Designing a minibinder against a Fur family transcriptional regulator

The target was a Fur family transcriptional regulator from Streptomycetaceae.

Target sequence: MTTPPDDADLLGRRTAQRVTVLKALTEAHGFVSARTLHASLRASGSHIGLSTVYRTLGALAAADRADVVRTRVGERLFRHRPAAEHRHYLLCRTCGLGMPIDAEDVEFWAERITAASGFSEVEHTVELTGVCPDCRAG

Starting binder sequence: SREKRMKKKMLLEVGDAMKKVLKRKDELTPEEIEEVLRLNMRRAKFAGEEELVKAFEEALKSGPPGWREQLKRLIKMAYRAAKRVQ

A model of the two together, with the target as the first chain:
Amino acid sequence: MTTPPDDADLLGRRTAQRVTVLKALTEAHGFVSARTLHASLRASGSHIGLSTVYRTLGALAAADRADVVRTRVGERLFRHRPAAEHRHYLLCRTCGLGMPIDAEDVEFWAERITAASGFSEVEHTVELTGVCPDCRAG
Amino acid sequence: SREKRMKKKMLLEVGDAMKKVLKRKDELTPEEIEEVLRLNMRRAKFAGEEELVKAFEEALKSGPPGWREQLKRLIKMAYRAAKRVQ
Repeated sequence: MTTPPDDADLLGRRTAQRVTVLKALTEAHGFVSARTLHASLRASGSHIGLSTVYRTLGALAAADRADVVRTRVGERLFRHRPAAEHRHYLLCRTCGLGMPIDAEDVEFWAERITAASGFSEVEHTVELTGVCPDCRAG
Repeated sequence: SREKRMKKKMLLEVGDAMKKVLKRKDELTPEEIEEVLRLNMRRAKFAGEEELVKAFEEALKSGPPGWREQLKRLIKMAYRAAKRVQ
């Protein structure tokens, strides 16, 4: 029962890759494909491969740290799921454009429902989907 | 205001992203550069920066031969737009 130095390096590398992918996903400010995220990472000097980006996004989604939607042609798009941040946005289901929306009334409503229900650890999202003007004009 | 700080931050991020692409232009494929251009055009659209969006559209339309100069232009425009946010 030992912890070799190489294992510590490997564990640290995987954690660093996950942090890097998560940071890039957060900075995208909306839903993005693995391909788009990989291109952004390469532009930033990262050497993380596309397959590793896919696996990391899948792991984040399985851990409820990323939301996943599919376009009409079946392409998966990912977005960071902030644990403490409200997820109030309007999403273009064609191109993945996400617009933050002001949802303070929804937050107030959600707090009232939570209080009346007696539930603890309540989480919510507000996602409106549609087609953005650019995709509609096309 | 929180909305203005968010807009300013996003425009700074656009400028930073374009600097990174310019720095690594020779390491990136045309397809990867297009992906980053489209992502940042979306950010500019969200920020309501019509002139910056037009510049992104011109860069995407022009293709690889003009990208070095277009990237320099996009960087300058993004940072100037960020400065105008009050």

All effects on binding were estimated from computed structures, and neither the effects nor the structures were checked by experiment.

The first variant, L28Q+K45L, was predicted to bind far worse than the starting design, which remained the parent sequence. In the binder's loop, L28 had rested against target R42 and A43, while K45 in helix 2 had formed a salt bridge with target D134. The variant could not be placed reliably on the target, and either the more polar loop or the lost charge may have been responsible.

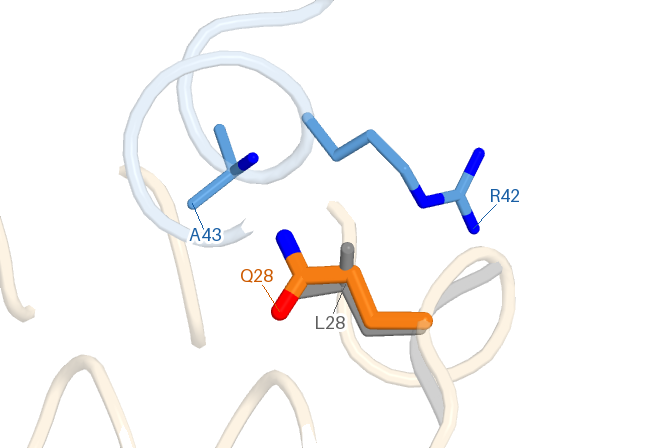
L28Q overlaid on the parent's pose, with the old side chain gray, the new one orange, and target R42 and A43 blue. These views use one predicted model apiece and draw its polar contacts as dashes; the text goes by what most predictions agree on, which may be fewer bonds.

E35R+V36R, in helix 2, was predicted to destabilize the complex greatly. Binder E35 had hydrogen-bonded to target T36, and both replaced residues had touched target A39. No dependable binding mode emerged, perhaps because two long, charged side chains were hard to fit against these small residues.

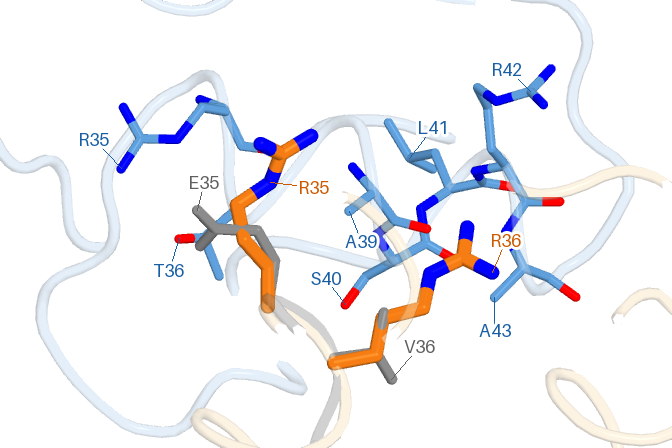
E35R+V36R overlaid on the parent's pose, near target R35, T36, A39 and S40.

L28M+E32W was also predicted to bind much worse. Binder L28 and E32, the latter in helix 2, had both contacted target R42, with E32 supplying a salt bridge. Tryptophan added bulk and removed that charge, but the variant's placement was uncertain and neither mutation could be singled out.

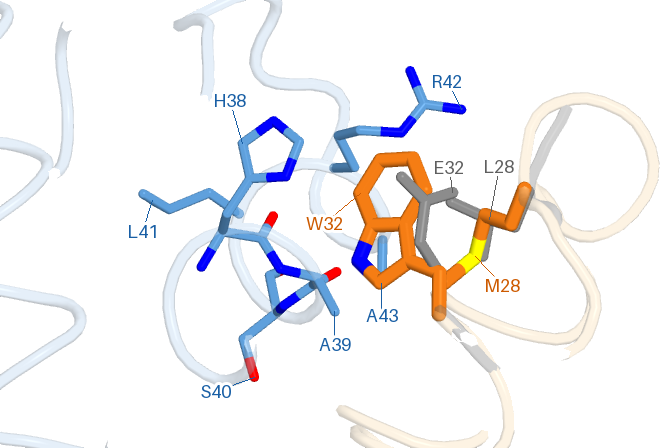
L28M+E32W overlaid on the parent's pose, near target A39, R42 and A43.

With E13Y+E35D, a large destabilization was predicted. Both positions had made hydrogen bonds, E13 in helix 1 to target H29 and E35 to target T36. A bulky tyrosine or a shorter aspartate could have upset those bonds, although the modeled complex was too uncertain to tell.

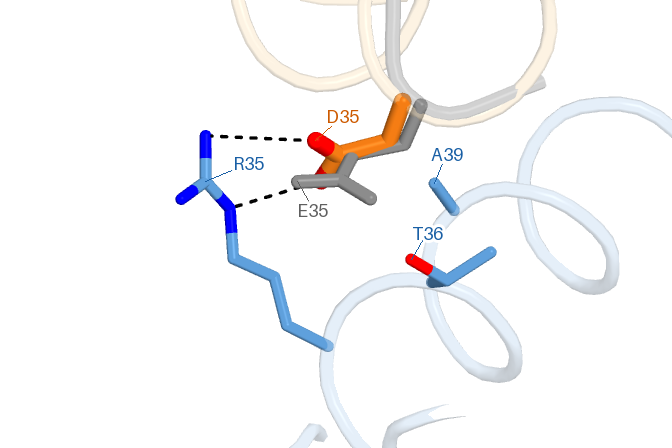
E35D beside target R35, T36 and A39.

V21A, in helix 1, was predicted to bind worse. Valine and alanine each only grazed target A43, so the contacts did not explain the loss.

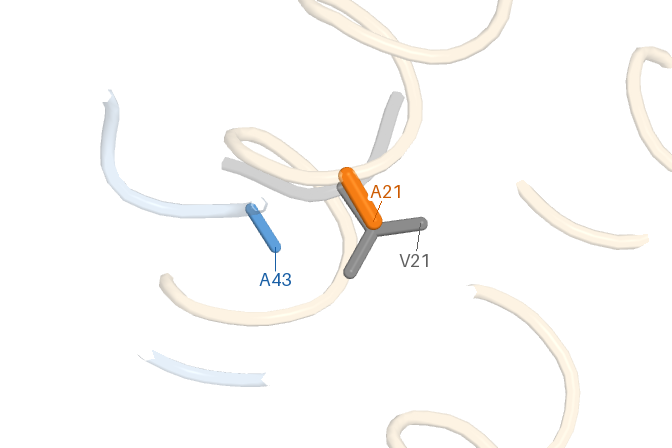
V21A beside target A43.

R24G was predicted to destabilize the complex severely. From helix 1, the arginine had hydrogen-bonded to the backbone of target A43 and lain along A43, S44 and G45. The variant found no clear position on the target. Glycine lacks a side chain and tends to loosen helices, and either property could have mattered.

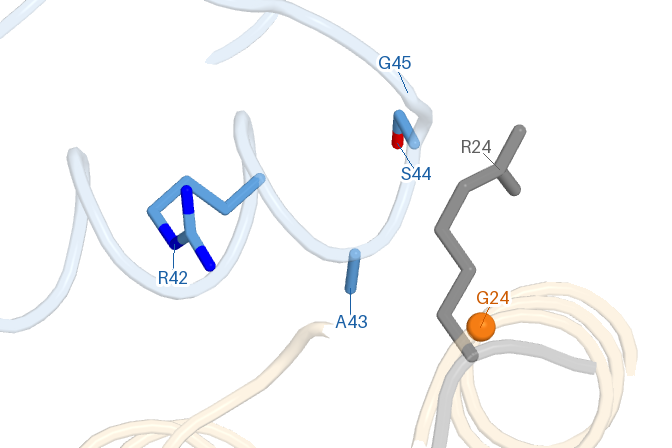
R24G beside target R42, A43, S44 and G45.

The charge reversal E32R was predicted to bind far worse. The glutamate had touched target A39 and paired with target R42, whereas arginine would bring two positive charges together. Repulsion was a plausible cause, though no trustworthy arrangement was available to show it.

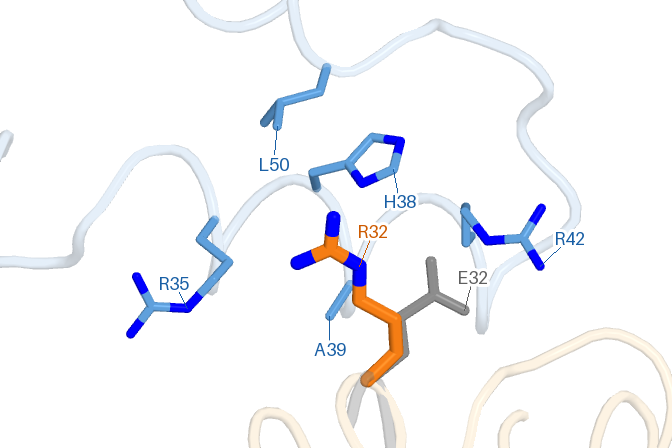
E32R overlaid on the parent's pose, near target R35, H38, A39 and R42.

M41R+F46I, in helix 2, was predicted to stabilize the complex, and this variant became the parent sequence. Binder position 41 made no consistent target contact before or after. F46 had leaned on target M99 and P100, while I46 merely brushed target H29. These contacts neither explained the gain nor assigned it to one mutation, but they suggested that the aromatic contact was dispensable.

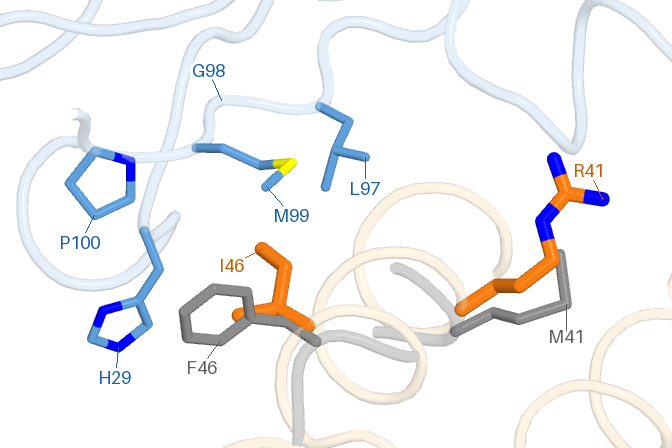
M41R+F46I with target H29, L97, G98, M99 and P100.

E35R, now made alone, was predicted to bind much worse than the new parent sequence. The glutamate's contacts with target T36 and A39 gave way to a poorly defined complex. Arginine was thus unfavorable here even without V36R, possibly because the target's own R35 lay nearby.

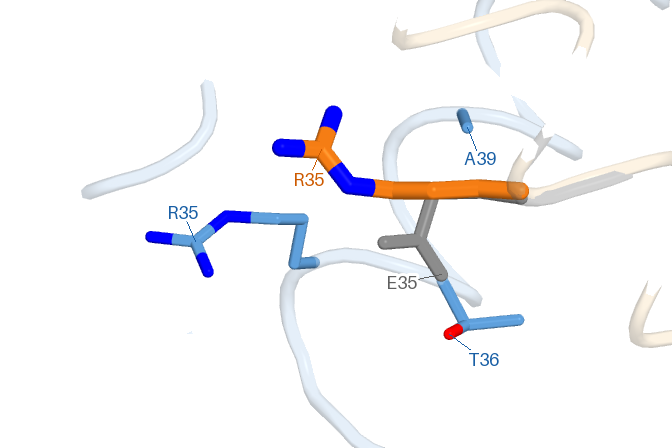
E35R overlaid on the parent's pose, near target R35, T36 and A39.

For K20E+L28M, the prediction was a strongly destabilized complex. K20 in helix 1 had lain against target S44, and L28 against target R42 and A43. Without a reliable structure, the charge reversal could not be separated from the change in the loop side chain's shape.

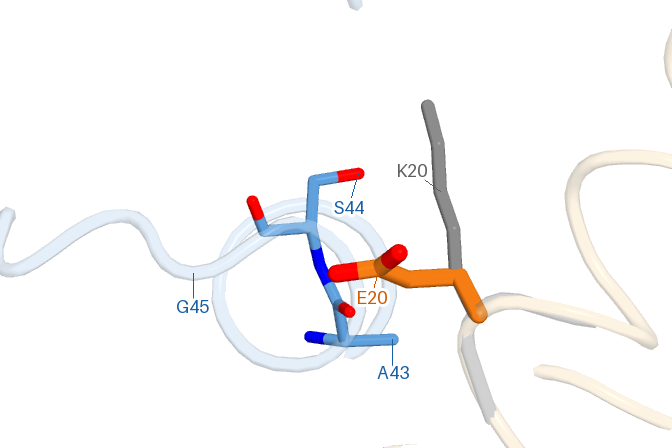
K20E overlaid on the parent's pose, near target A43, S44 and G45.

E13D+L28G was predicted to bind far worse. Binder E13 had hydrogen-bonded to target H29 while sitting near the like charge of target E27. Aspartate kept that charge with less reach, and glycine removed the leucine that had covered target R42 and A43. Either change might have left the binder without a settled position.

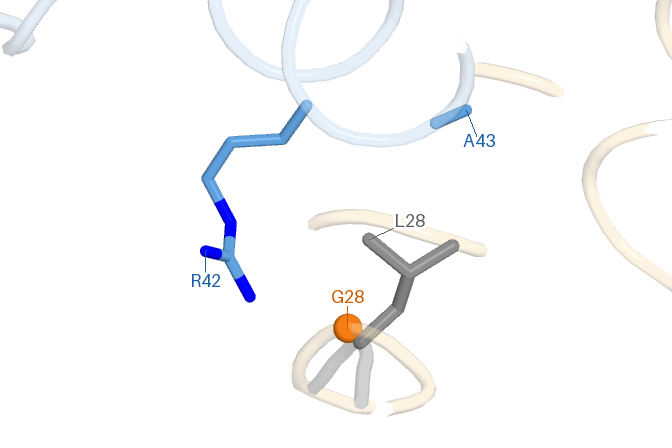
L28G overlaid on the parent's pose, near target R42 and A43.

K20L+R42S was predicted to destabilize the complex greatly. L20 still touched target S44, and binder V36 gained a contact with target S40. However, binder R42 in helix 2 had hydrogen-bonded to the backbone of target A28 and F31 and rested on G30, whereas serine made no lasting contact. Losing arginine's long reach to the backbone seemed the likelier cause, although it was not tested alone.

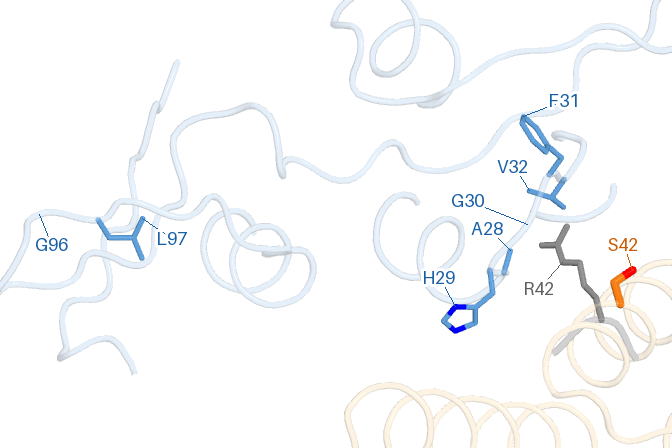
R42S beside target A28, H29, G30 and F31.

R43L, in helix 2, was predicted to bind better and was carried into the parent sequence. The arginine's hydrogen bond to the backbone of target E27 was exchanged for leucine packing against target H29. A histidine ring offers a flat surface, and covering it with a nonpolar side chain may have been worth more than the polar bond.

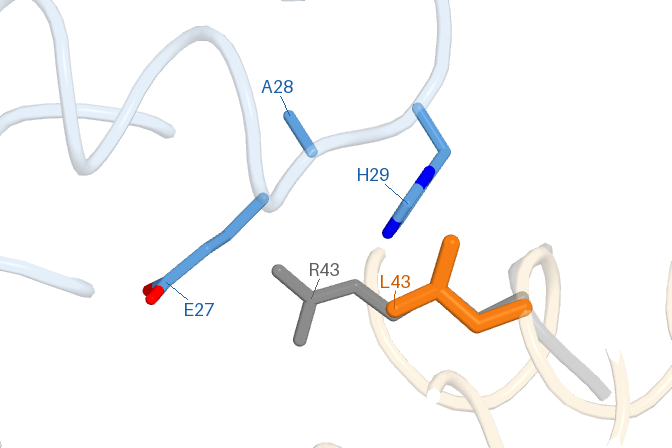
R43L beside target E27, A28 and H29.

E35L+L43I was predicted to bind much worse. In the parent sequence, E35 had engaged target T36 and A39, and L43 had met target H29. The variant could not be positioned with confidence, leaving open whether the lost hydrogen bond to T36 or an altered shape was to blame.

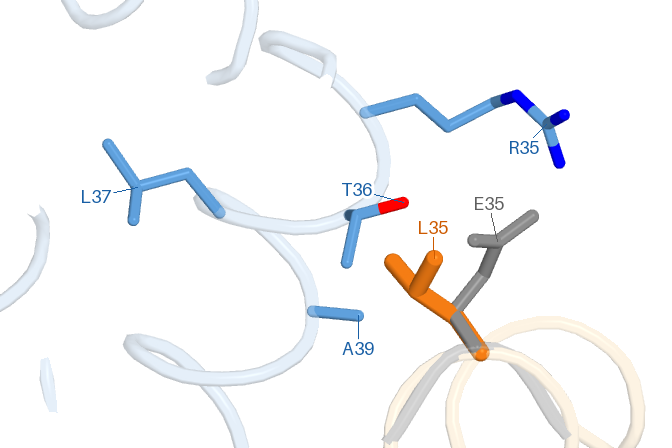
E35L overlaid on the parent's pose, near target R35, T36, L37 and A39.

E27I, at the end of helix 1, was predicted to destabilize the complex severely. Binder E27 had hydrogen-bonded to target R42 through its own backbone, which isoleucine shares, so the contact alone did not explain the result. The variant's placement was unresolved, and a branched side chain may have disturbed the turn into the loop.

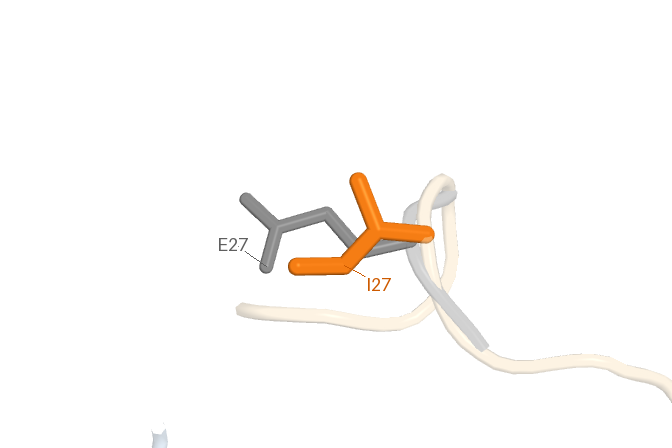
E27I overlaid on the parent's pose, with no target residue close enough to be drawn.

E35I+L43I was predicted to stabilize the complex, and both mutations were kept. I35 gave up the hydrogen bond but packed against target R35 as well as T36 and A39. I43 stayed on target H29, and binder E13 gained a contact with target E27. Because this variant differed from E35L+L43I only at position 35, hydrophobicity there was evidently not enough. Isoleucine, which branches nearer the backbone than leucine, may have fitted the surface better. Whether L43I added to the gain remained unknown.

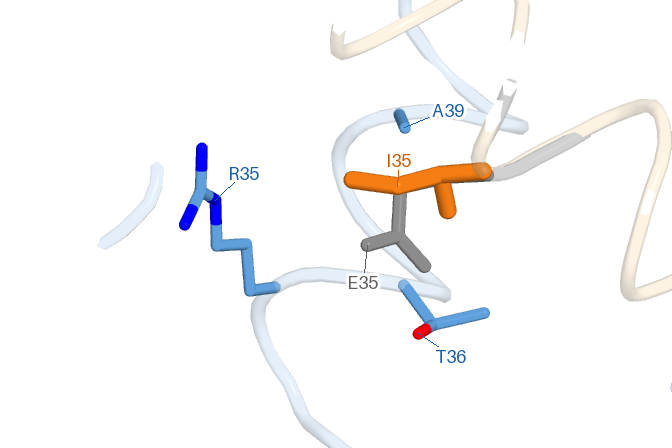
E35I near target R35, T36 and A39, with the parent overlaid on the variant's pose.

The best design overall carried E35I+M41R+R43I+F46I relative to the starting design and was predicted to bind far better than it.

Final binder sequence: SREKRMKKKMLLEVGDAMKKVLKRKDELTPEEIEIVLRLNRRIAKIAGEEELVKAFEEALKSGPPGWREQLKRLIKMAYRAAKRVQ

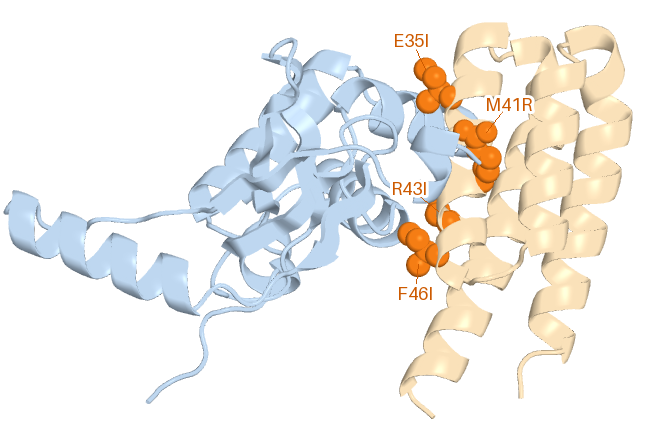
The whole final complex, with the target pale blue, the binder pale orange, and side chains that differ from the start as orange spheres.

Taken together, the predictions favored nonpolar packing along the target helix from R35 to A43, supplied by binder L28, I35, V36 and L39, with an acidic residue at binder position 32 to pair with target R42. At the end of that helix, they favored keeping the long side chain of binder R24 against target S44 and G45, with binder K20 also on S44 and the backbone of binder E27 bonded to target R42. Around target H29, the preferred design offered M10 and a branched nonpolar residue at position 43 for packing, E13 for a hydrogen bond, and binder R42 to reach the backbone of target A28 and F31. An aromatic residue at binder position 46 was not needed.

The predictions argued against positive charge at binder positions 32 and 35, leucine in place of isoleucine at 35, isoleucine at 27, and trimming the side chains at 21 or 24. They also favored leaving binder E13, K20, L28 and R42 alone, though less conclusively, since each of these was only ever changed alongside another mutation.